# Tuning a minibinder against an AsnC/Lrp ligand-binding domain

The target is a bacterial protein containing the ligand-binding domain of the AsnC/Lrp transcription regulators.

Target sequence: MRAYVFVNVKAGKTKEVAARLRELEGVTAVDPCWGTPDIIAVVSVKTERALNDLVLNRMQKLPGVEHTDTHITLD

Starting binder, 70 residues: MSEELIEILFAYGEYRMKKDNVEKSATFKTFIRGEFFTAKVTAIDEGNERSYDVEVFDENGIFQASRILR

Modelled complex:
């Protein structure tokens, strides 16, 4: 399954958080943006359980991450 | 424009409408992979259902694709 995770970070932390997101298993692309959101991450995992684990236990725990919103696709 | 980036921008447009709590329509600009893109989003309310018509344009204002998201 594929999802887009919209990530908001503390001011000045975009580059650092983007680098850390790229290291996570299941994250296939990381695109810093200007404005809202600060980063768009593309994730590809096998199950909804794996997606929740990646988002809740990995992405949201990274220093500098303030908020995430997940958009699940059917592809 | 790549198919992947178009899909990202569709998702981006819906996200921004919801995040900014926009009722009818808005135009959002973002900078991704070294280029500016525009997502023009219109909310469509039909009974109890809300959907979003997302139009994606490149940095020159050229229409690339559109999709209705539910």
């Amino acid at each position: 399954m594929r999802a887009y995770v919209f990530v908001n970070v503390k001011a000045g932390k975009t580059k650092e958080v983007a680098a850390r997101l790229r290291e996570l298993e299941g994250v296939t692309a990381v695109d810093p943006c200007w404005g809202t959101p600060d980063i768009i991450a593309v994730v590809s995992v096998k199950t909804e359980r794996a997606l929740n684990d990646l988002v809740l236990n990995r992405m949201q725990k990274l220093p500098g991450v303030e908020h995430t919103d997940t958009h699940i696709t059917l592809d | 424009m790549s198919e992947e980036l178009i899909e990202i921008l569709f998702a981006y447009g819906e996200y921004r409408m919801k995040k900014d709590n926009v009722e009818k329509s808005a135009t959002f600009k973002t900078f991704i992979r070294g280029e500016f893109f525009t997502a023009k989003v219109t909310a469509i309310d039909e009974g109890n259902e809300r959907s979003y018509d997302v139009e994606v344009f490149d940095e020159n204002g050229i229409f690339q694709a559109s999709r209705i998201l539910r």

The site is a stretch of the target's β-sheet plus the loop from Cys33 to Pro37. The binder's helix lies across it, with Ile8, Ala11, Tyr12, Glu14 and Tyr15 facing a surface that includes target Tyr4, Phe6, Pro37, Ile40, Val42 and His71. Further along the helix, Arg16 and Lys19 reach target Thr36. From the binder's own sheet and an adjoining loop, Phe31, Ile32, Arg33 and Phe36 meet target Asp31, Cys33 and Trp34.

All structures and binding effects here are computed rather than measured. Mutations are always in the binder, and each variant is built from, and compared with, the best design so far.

## 1. Glu7 to Thr, Arg16 to Tyr

The likely effect of Glu7 to Thr with Arg16 to Tyr is that predicted binding gets much weaker. In the starting helix, Glu7 only grazes target Tyr4, while Arg16 rests against target Thr36. The variant has no reliable bound structure, so its contacts can't be read. A rigid ring may suit the target loop less than a flexible arginine does, but the two mutations aren't separated.

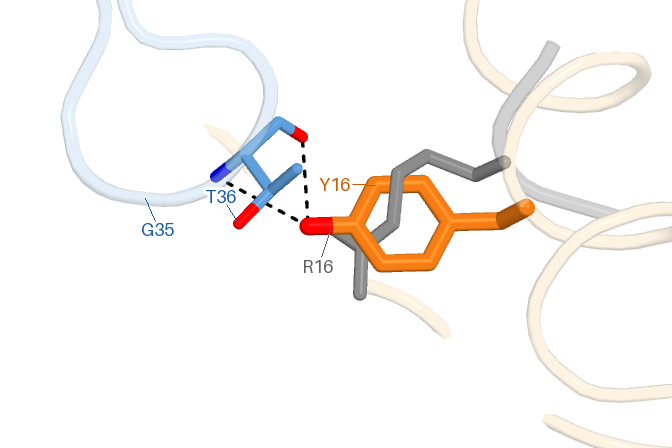
Arg16 to Tyr, with the old side chain in gray, the new one in orange, and target Gly35 and Thr36 in blue. Dashes in these pictures mark polar contacts in a single prediction; some don't hold up in repeat predictions, and the text doesn't count them.

## 2. Met17 to Leu, Tyr52 to Trp

The variant with Met17 to Leu and Tyr52 to Trp brings no predicted gain or loss. Position 17 in the helix and position 52 in the third strand make no lasting contact with the target before or after, which probably explains the indifference. The starting design stays.

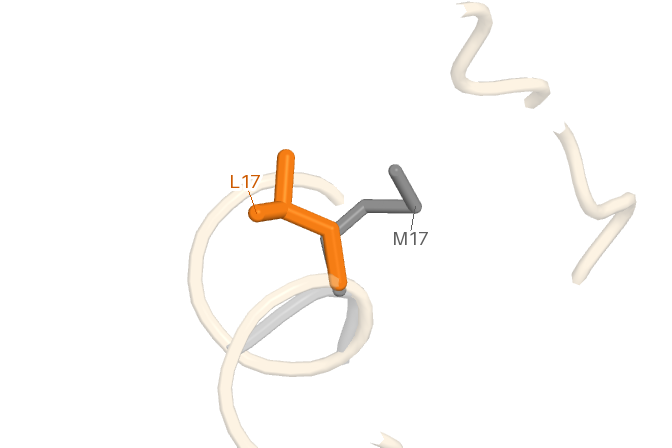
Met17 to Leu, with no target residue near enough to draw.

## 3. Ala11 to Ile

What is modeled here is Ala11 to Ile, and it appears to impair binding. The alanine's methyl group sits against target Tyr4 and His71, and with isoleucine the binder can't be placed with confidence. The helix presumably lies too close to the target's sheet here for a bulky, branched side chain. Alanine is retained.

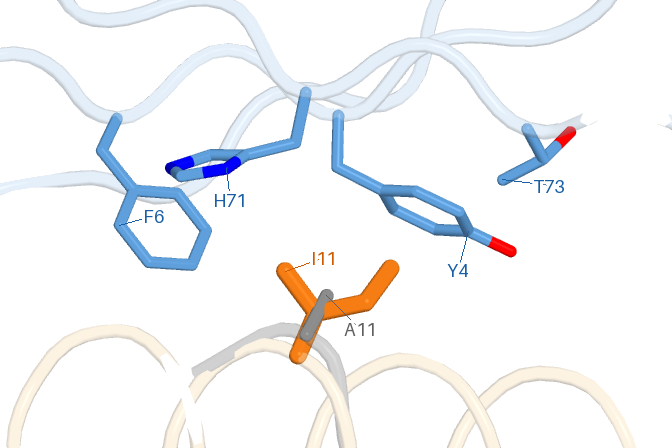
Ala11 to Ile among target Tyr4, Phe6, His71 and Thr73.

## 4. Ile32 to Met

Given Ile32 to Met, the model expects improved binding. Both side chains, in the binder's first strand, lie against target Asp31 and Cys33. The difference shows up next door, where binder Phe31 gains a backbone-to-backbone hydrogen bond with target Trp34. Unbranched methionine may let the strand settle against the target loop. Met32 is carried forward.

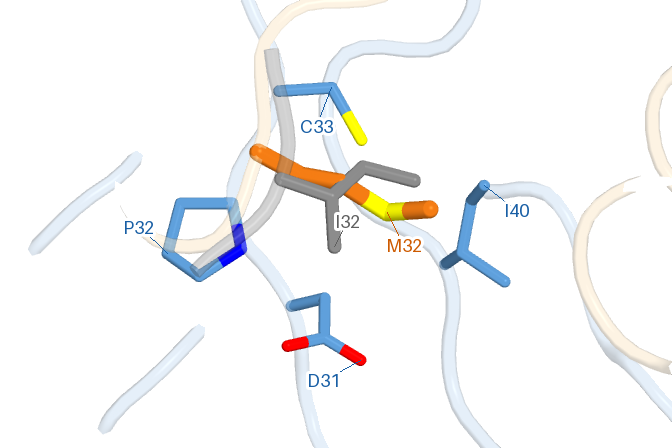
Ile32 to Met beside target Asp31, Pro32, Cys33 and Ile40.

## 5. Phe31 to Val, Arg33 to Tyr

Were the binder to take on Phe31 to Val and Arg33 to Tyr, the predicted result would be a large loss of binding. Phe31 lies against target Trp34, and Arg33, in the following loop, forms a salt bridge with target Asp31. The variant gives up both the ring at 31 and the charge at 33, and no trustworthy complex emerges. Either loss could be responsible, and neither mutation is kept.

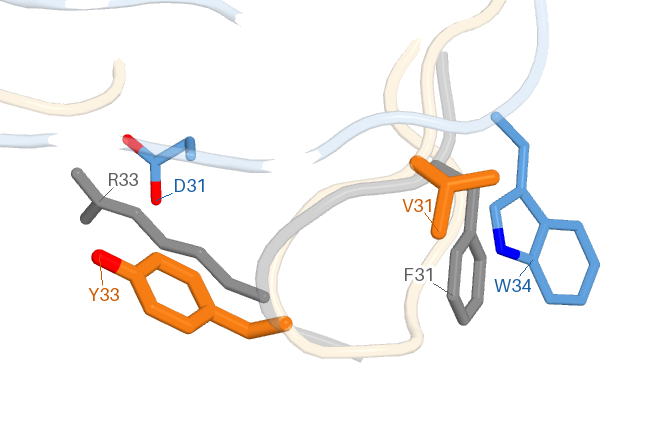
Arg33 to Tyr and Phe31 to Val, overlaid on the earlier design's pose, with target Asp31 and Trp34.

## 6. Glu14 to Tyr

The expected effect of Glu14 to Tyr is that binding gets weaker. Glu14 both touches target His71 and hydrogen-bonds to it, whereas tyrosine keeps only the packing. Binder Arg16 also loses a hydrogen bond to the backbone of target Thr36. In this background, the ring apparently doesn't make up for the lost polar contacts, so Glu14 stays.

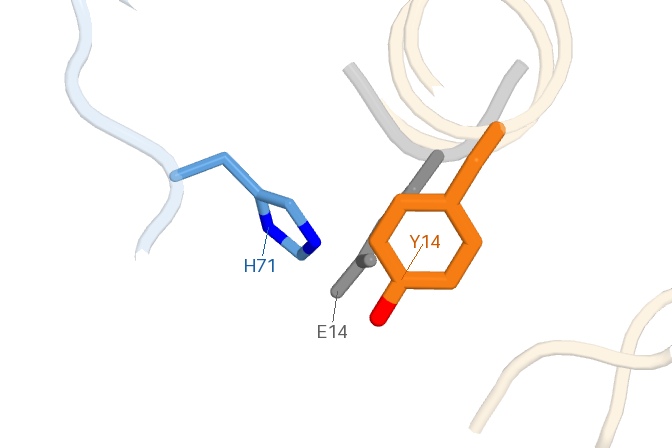
Glu14 to Tyr next to target His71.

## 7. Glu35 to Arg

The Glu35 to Arg variant is a draw, with computed binding about the same. Neither side chain at this second-strand position engages the target consistently, so even a charge reversal seems to matter little. It isn't adopted.

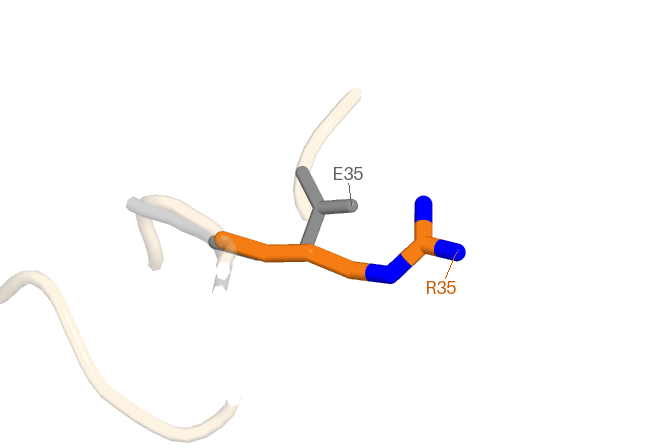
Glu35 to Arg, with no target residue within drawing range.

## 8. Glu14 to Leu, Tyr15 to Leu, Phe31 to Tyr

Modeled together, Glu14 to Leu, Tyr15 to Leu and Phe31 to Tyr appear to impair binding severely. Beforehand, Tyr15 spans target Phe6, Thr36, Pro37 and Asp69, Glu14 bonds to target His71, and Phe31 holds target Trp34. Afterward, the binding mode is uncertain. Leucine plausibly can't cover what the Tyr15 ring does, though the blame can't be divided among the mutations. All are discarded.

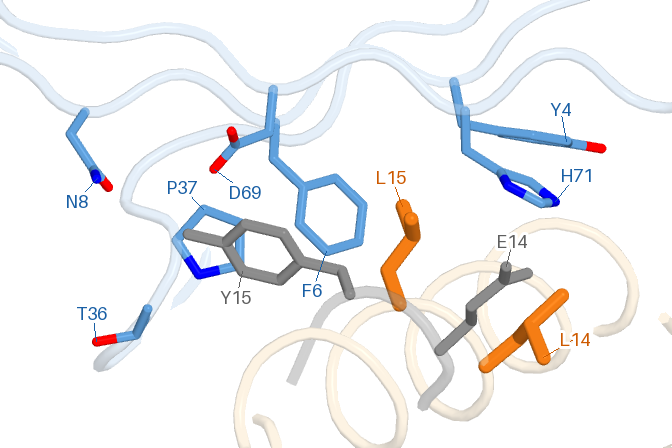
Tyr15 to Leu and Glu14 to Leu, with target residues including Phe6, Thr36, Pro37, Asp69 and His71.

## 9. Asp20 to Glu, Thr30 to Ile, Arg67 to Lys

Given Asp20 to Glu, Thr30 to Ile and Arg67 to Lys, the model expects greatly improved binding. In the first strand, Thr30 only brushes target Cys33 and Trp34, while Ile30 makes firm contact with that cysteine. In the fourth strand, Lys67 forms a salt bridge with target Asp75, where Arg67 has no stable partner. Helix position 20 stays out of the interface.

A greasier side chain against the fairly nonpolar cysteine and a new charge pair are both reasonable explanations, and neither is isolated. The gain comes even though Arg16 loses its hydrogen bond to target Thr36 and Met32 lets go of target Cys33. All three mutations are carried forward.

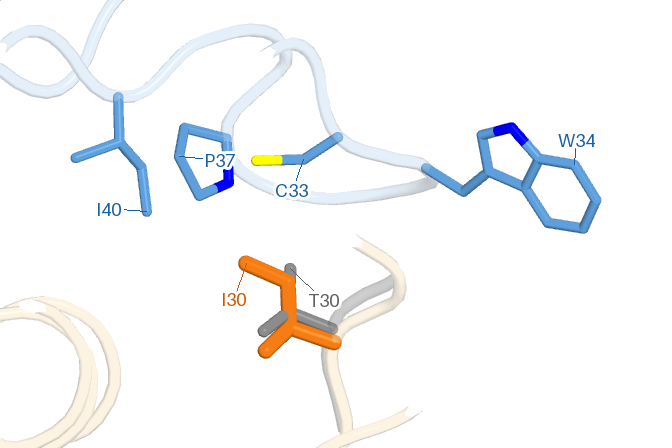
Thr30 to Ile near target Cys33, Trp34, Pro37 and Ile40.

## 10. Glu4 to Asp, Arg16 to Tyr, Leu69 to Asn

Were the binder to adopt Glu4 to Asp, Arg16 to Tyr and Leu69 to Asn, predicted binding would fall sharply. Glu4 in the helix and Leu69 in the fourth strand merely skim target Ala29 and His71, respectively, while Arg16 leans on target Thr36. The variant finds no convincing placement and is dropped. Tyr16 also appears in variant 1, which makes it a suspect without proving the case.

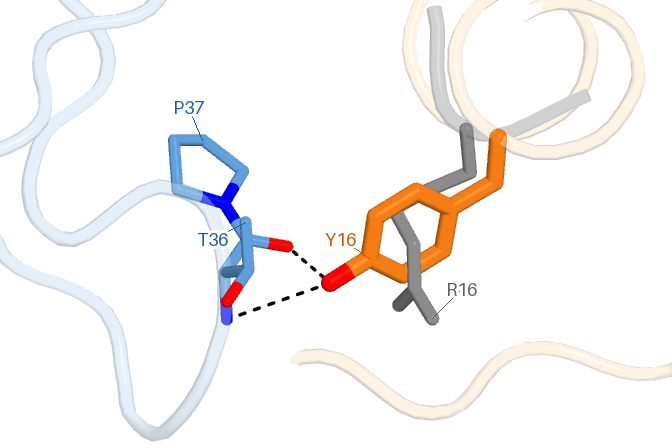
Arg16 to Tyr beside target Thr36 and Pro37.

## 11. Ile8 to Gln, Tyr15 to Val, Lys19 to Leu

The likely effect of Ile8 to Gln, Tyr15 to Val and Lys19 to Leu is much weaker modeled binding. Ile8 nestles against target Tyr4, Ile40 and Val42, Tyr15 bridges the target's sheet and loop, and Lys19 touches target Thr36. There is no dependable structure for the variant, but a polar amide on a hydrophobic patch and a small valine replacing a broad ring could each be costly. None is kept.

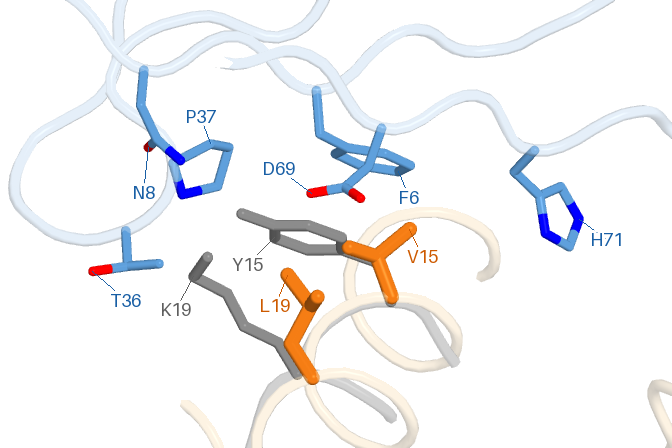
Tyr15 to Val and Lys19 to Leu, superimposed on the earlier design's pose, with target Phe6, Asn8, Thr36, Pro37, Asp69 and His71.

## 12. Tyr15 to His, Phe31 to Met

The variant with Tyr15 to His and Phe31 to Met is one to drop, as it is predicted to bind far worse. His15 still touches target Phe6 and Asp69 and adds packing and a hydrogen bond with target His71, but it gives up tyrosine's contact with target Thr36 and Pro37. Met31 preserves the packing and backbone bond with target Trp34.

Elsewhere, Met32 regains target Cys33, but Ala11's contact and Glu14's hydrogen bond with target His71 disappear, and Lys19 leaves target Thr36. This suggests a less well seated helix, although losing the ring at 31 may also count.

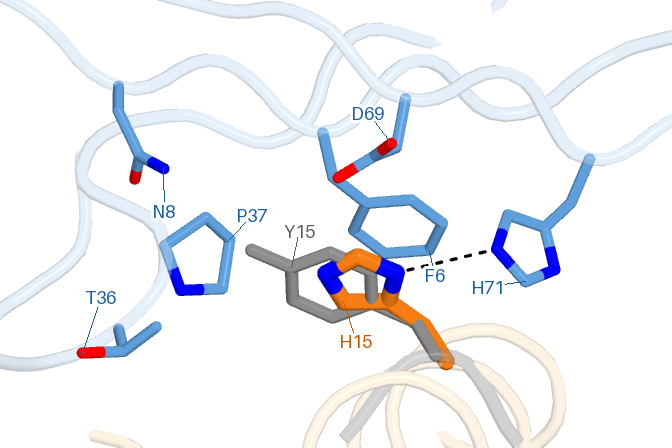
Tyr15 to His among target Phe6, Asn8, Thr36, Pro37, Asp69 and His71.

## 13. Arg16 to Gln, Ile30 to Val

What is modeled in this case is Arg16 to Gln with Ile30 to Val, and it appears to impair binding greatly. Gln16 trades arginine's packing against target Thr36 for a hydrogen bond to that residue's backbone, and Val30 still touches target Cys33. Met32 picks up the same cysteine, while Ala11 loses target His71. These modest shifts don't explain so large a drop. Arg16 and Ile30 stay.

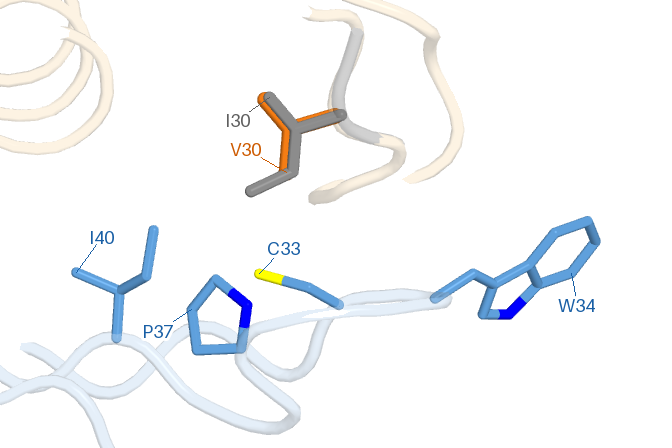
Ile30 to Val near target Cys33, Trp34, Pro37 and Ile40.

## 14. Ile8 to Met, Ala11 to Gln, Arg33 to Gly

Given Ile8 to Met, Ala11 to Gln and Arg33 to Gly, the model expects heavily diminished binding. With no credible complex to inspect, only the old contacts offer clues. Methionine may fit Ile8's hydrophobic patch differently, glutamine may crowd target Tyr4 and His71, and glycine can't make the salt bridge to target Asp31. The variant is set aside.

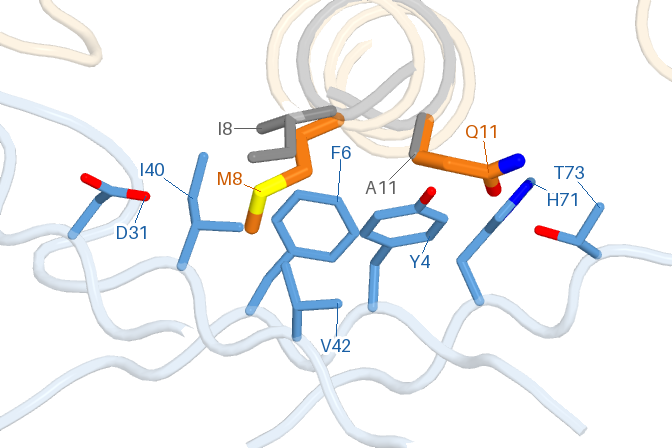
Ile8 to Met and Ala11 to Gln, placed on the earlier design's pose, with target residues including Tyr4, Ile40, Val42 and His71.

## 15. Arg16 to Phe, Arg33 to Lys

Were the binder to take on Arg16 to Phe and Arg33 to Lys, the computed result would be a steep loss of binding. The arginines contact target Thr36 and Asp31, respectively, and where their replacements sit is unresolved. Lysine keeps the charge but lacks arginine's reach and forked hydrogen-bonding group, while phenylalanine again puts a ring at 16. Either could hurt, and both arginines remain.

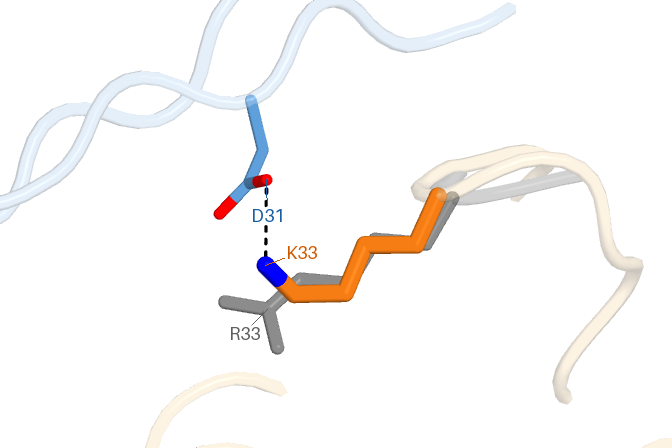
Arg33 to Lys opposite target Asp31.

## 16. Glu14 to Tyr, Phe31 to Tyr

The predicted effect of Glu14 to Tyr with Phe31 to Tyr is that binding gets stronger. Tyr14 replaces a hydrogen bond to target His71 with packing against it. Tyr31 keeps phenylalanine's side-chain contact and backbone bond with target Trp34.

Tyr14 alone is unfavorable in variant 6, so the difference may come from Tyr31, from the mutations adopted in variant 9, or from their combination. The contacts don't settle which. Both tyrosines are carried forward.

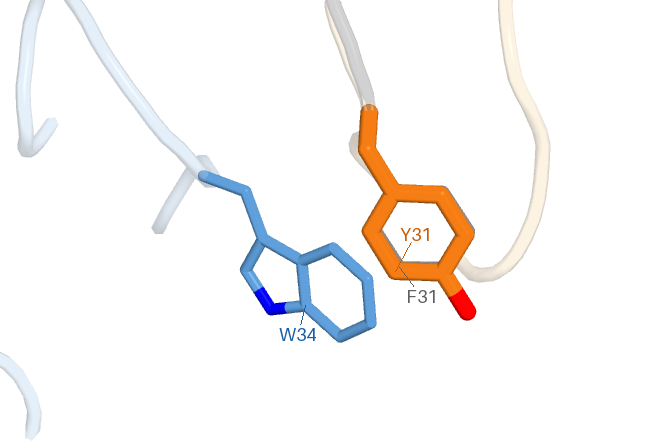
Phe31 to Tyr against target Trp34.

## 17. Tyr12 to Leu, Phe36 to Leu

The variant with Tyr12 to Leu and Phe36 to Leu is a drop, with much worse binding expected. Leu12 still reaches target Pro37 and Ile40, while Leu36, in the second strand, loses phenylalanine's faint contact with target Trp34. Arg16 regains its bond to the backbone of target Thr36, but Lys19 slips off that threonine and Ile30 off target Cys33. The two rings may help hold the binder in shape around the target loop, though their roles aren't separated.

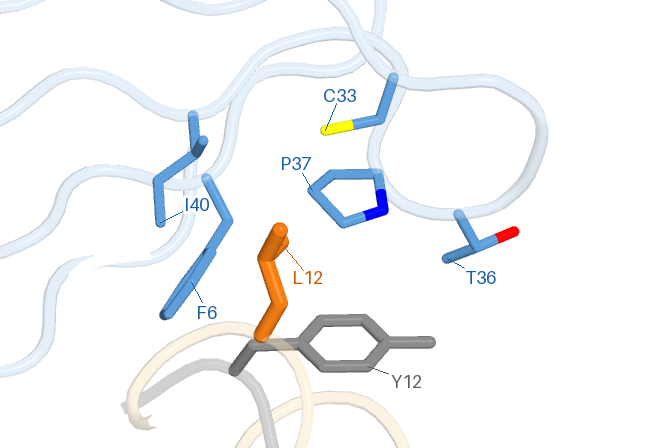
Tyr12 to Leu among target Phe6, Cys33, Thr36, Pro37 and Ile40.

## What this target wants from a binder

The best design overall is variant 16, which carries Glu14 to Tyr, Asp20 to Glu, Thr30 to Ile, Phe31 to Tyr, Ile32 to Met and Arg67 to Lys. Its interface is modeled with confidence, and it is predicted to bind far better than the starting design.

Final sequence: MSEELIEILFAYGYYRMKKENVEKSATFKIYMRGEFFTAKVTAIDEGNERSYDVEVFDENGIFQASKILR

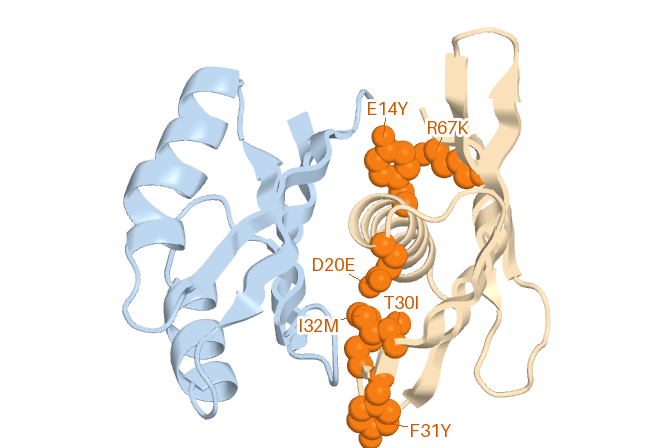
The whole final complex, with the target in pale blue, the binder in pale orange, and side chains that differ from the start as orange spheres.

On the helix, the predictions favor hydrophobic Ile8 against target Tyr4, Ile40 and Val42, a small alanine at 11, and tyrosines at 12 and 15 covering the area around target Pro37. The long, flexible Arg16 and Lys19 lie along target Thr36. Tyr14 can rest on target His71, but its value seems to depend on the rest of the sequence.

Along the first strand and its loop, they favor isoleucine at 30 against target Cys33, an aromatic residue at 31 with a backbone bond to target Trp34, methionine at 32, and Arg33 paired with target Asp31. The Lys67 salt bridge isn't among the final contacts, so it looks less dependable.

The predictions argue against bulk at 11, rings at 16, smaller side chains at 12, 15 or 30, and replacing Ile8 or Arg33. Of these warnings, only the one at 11 rests on a lone mutation, and the others are inferred from combinations.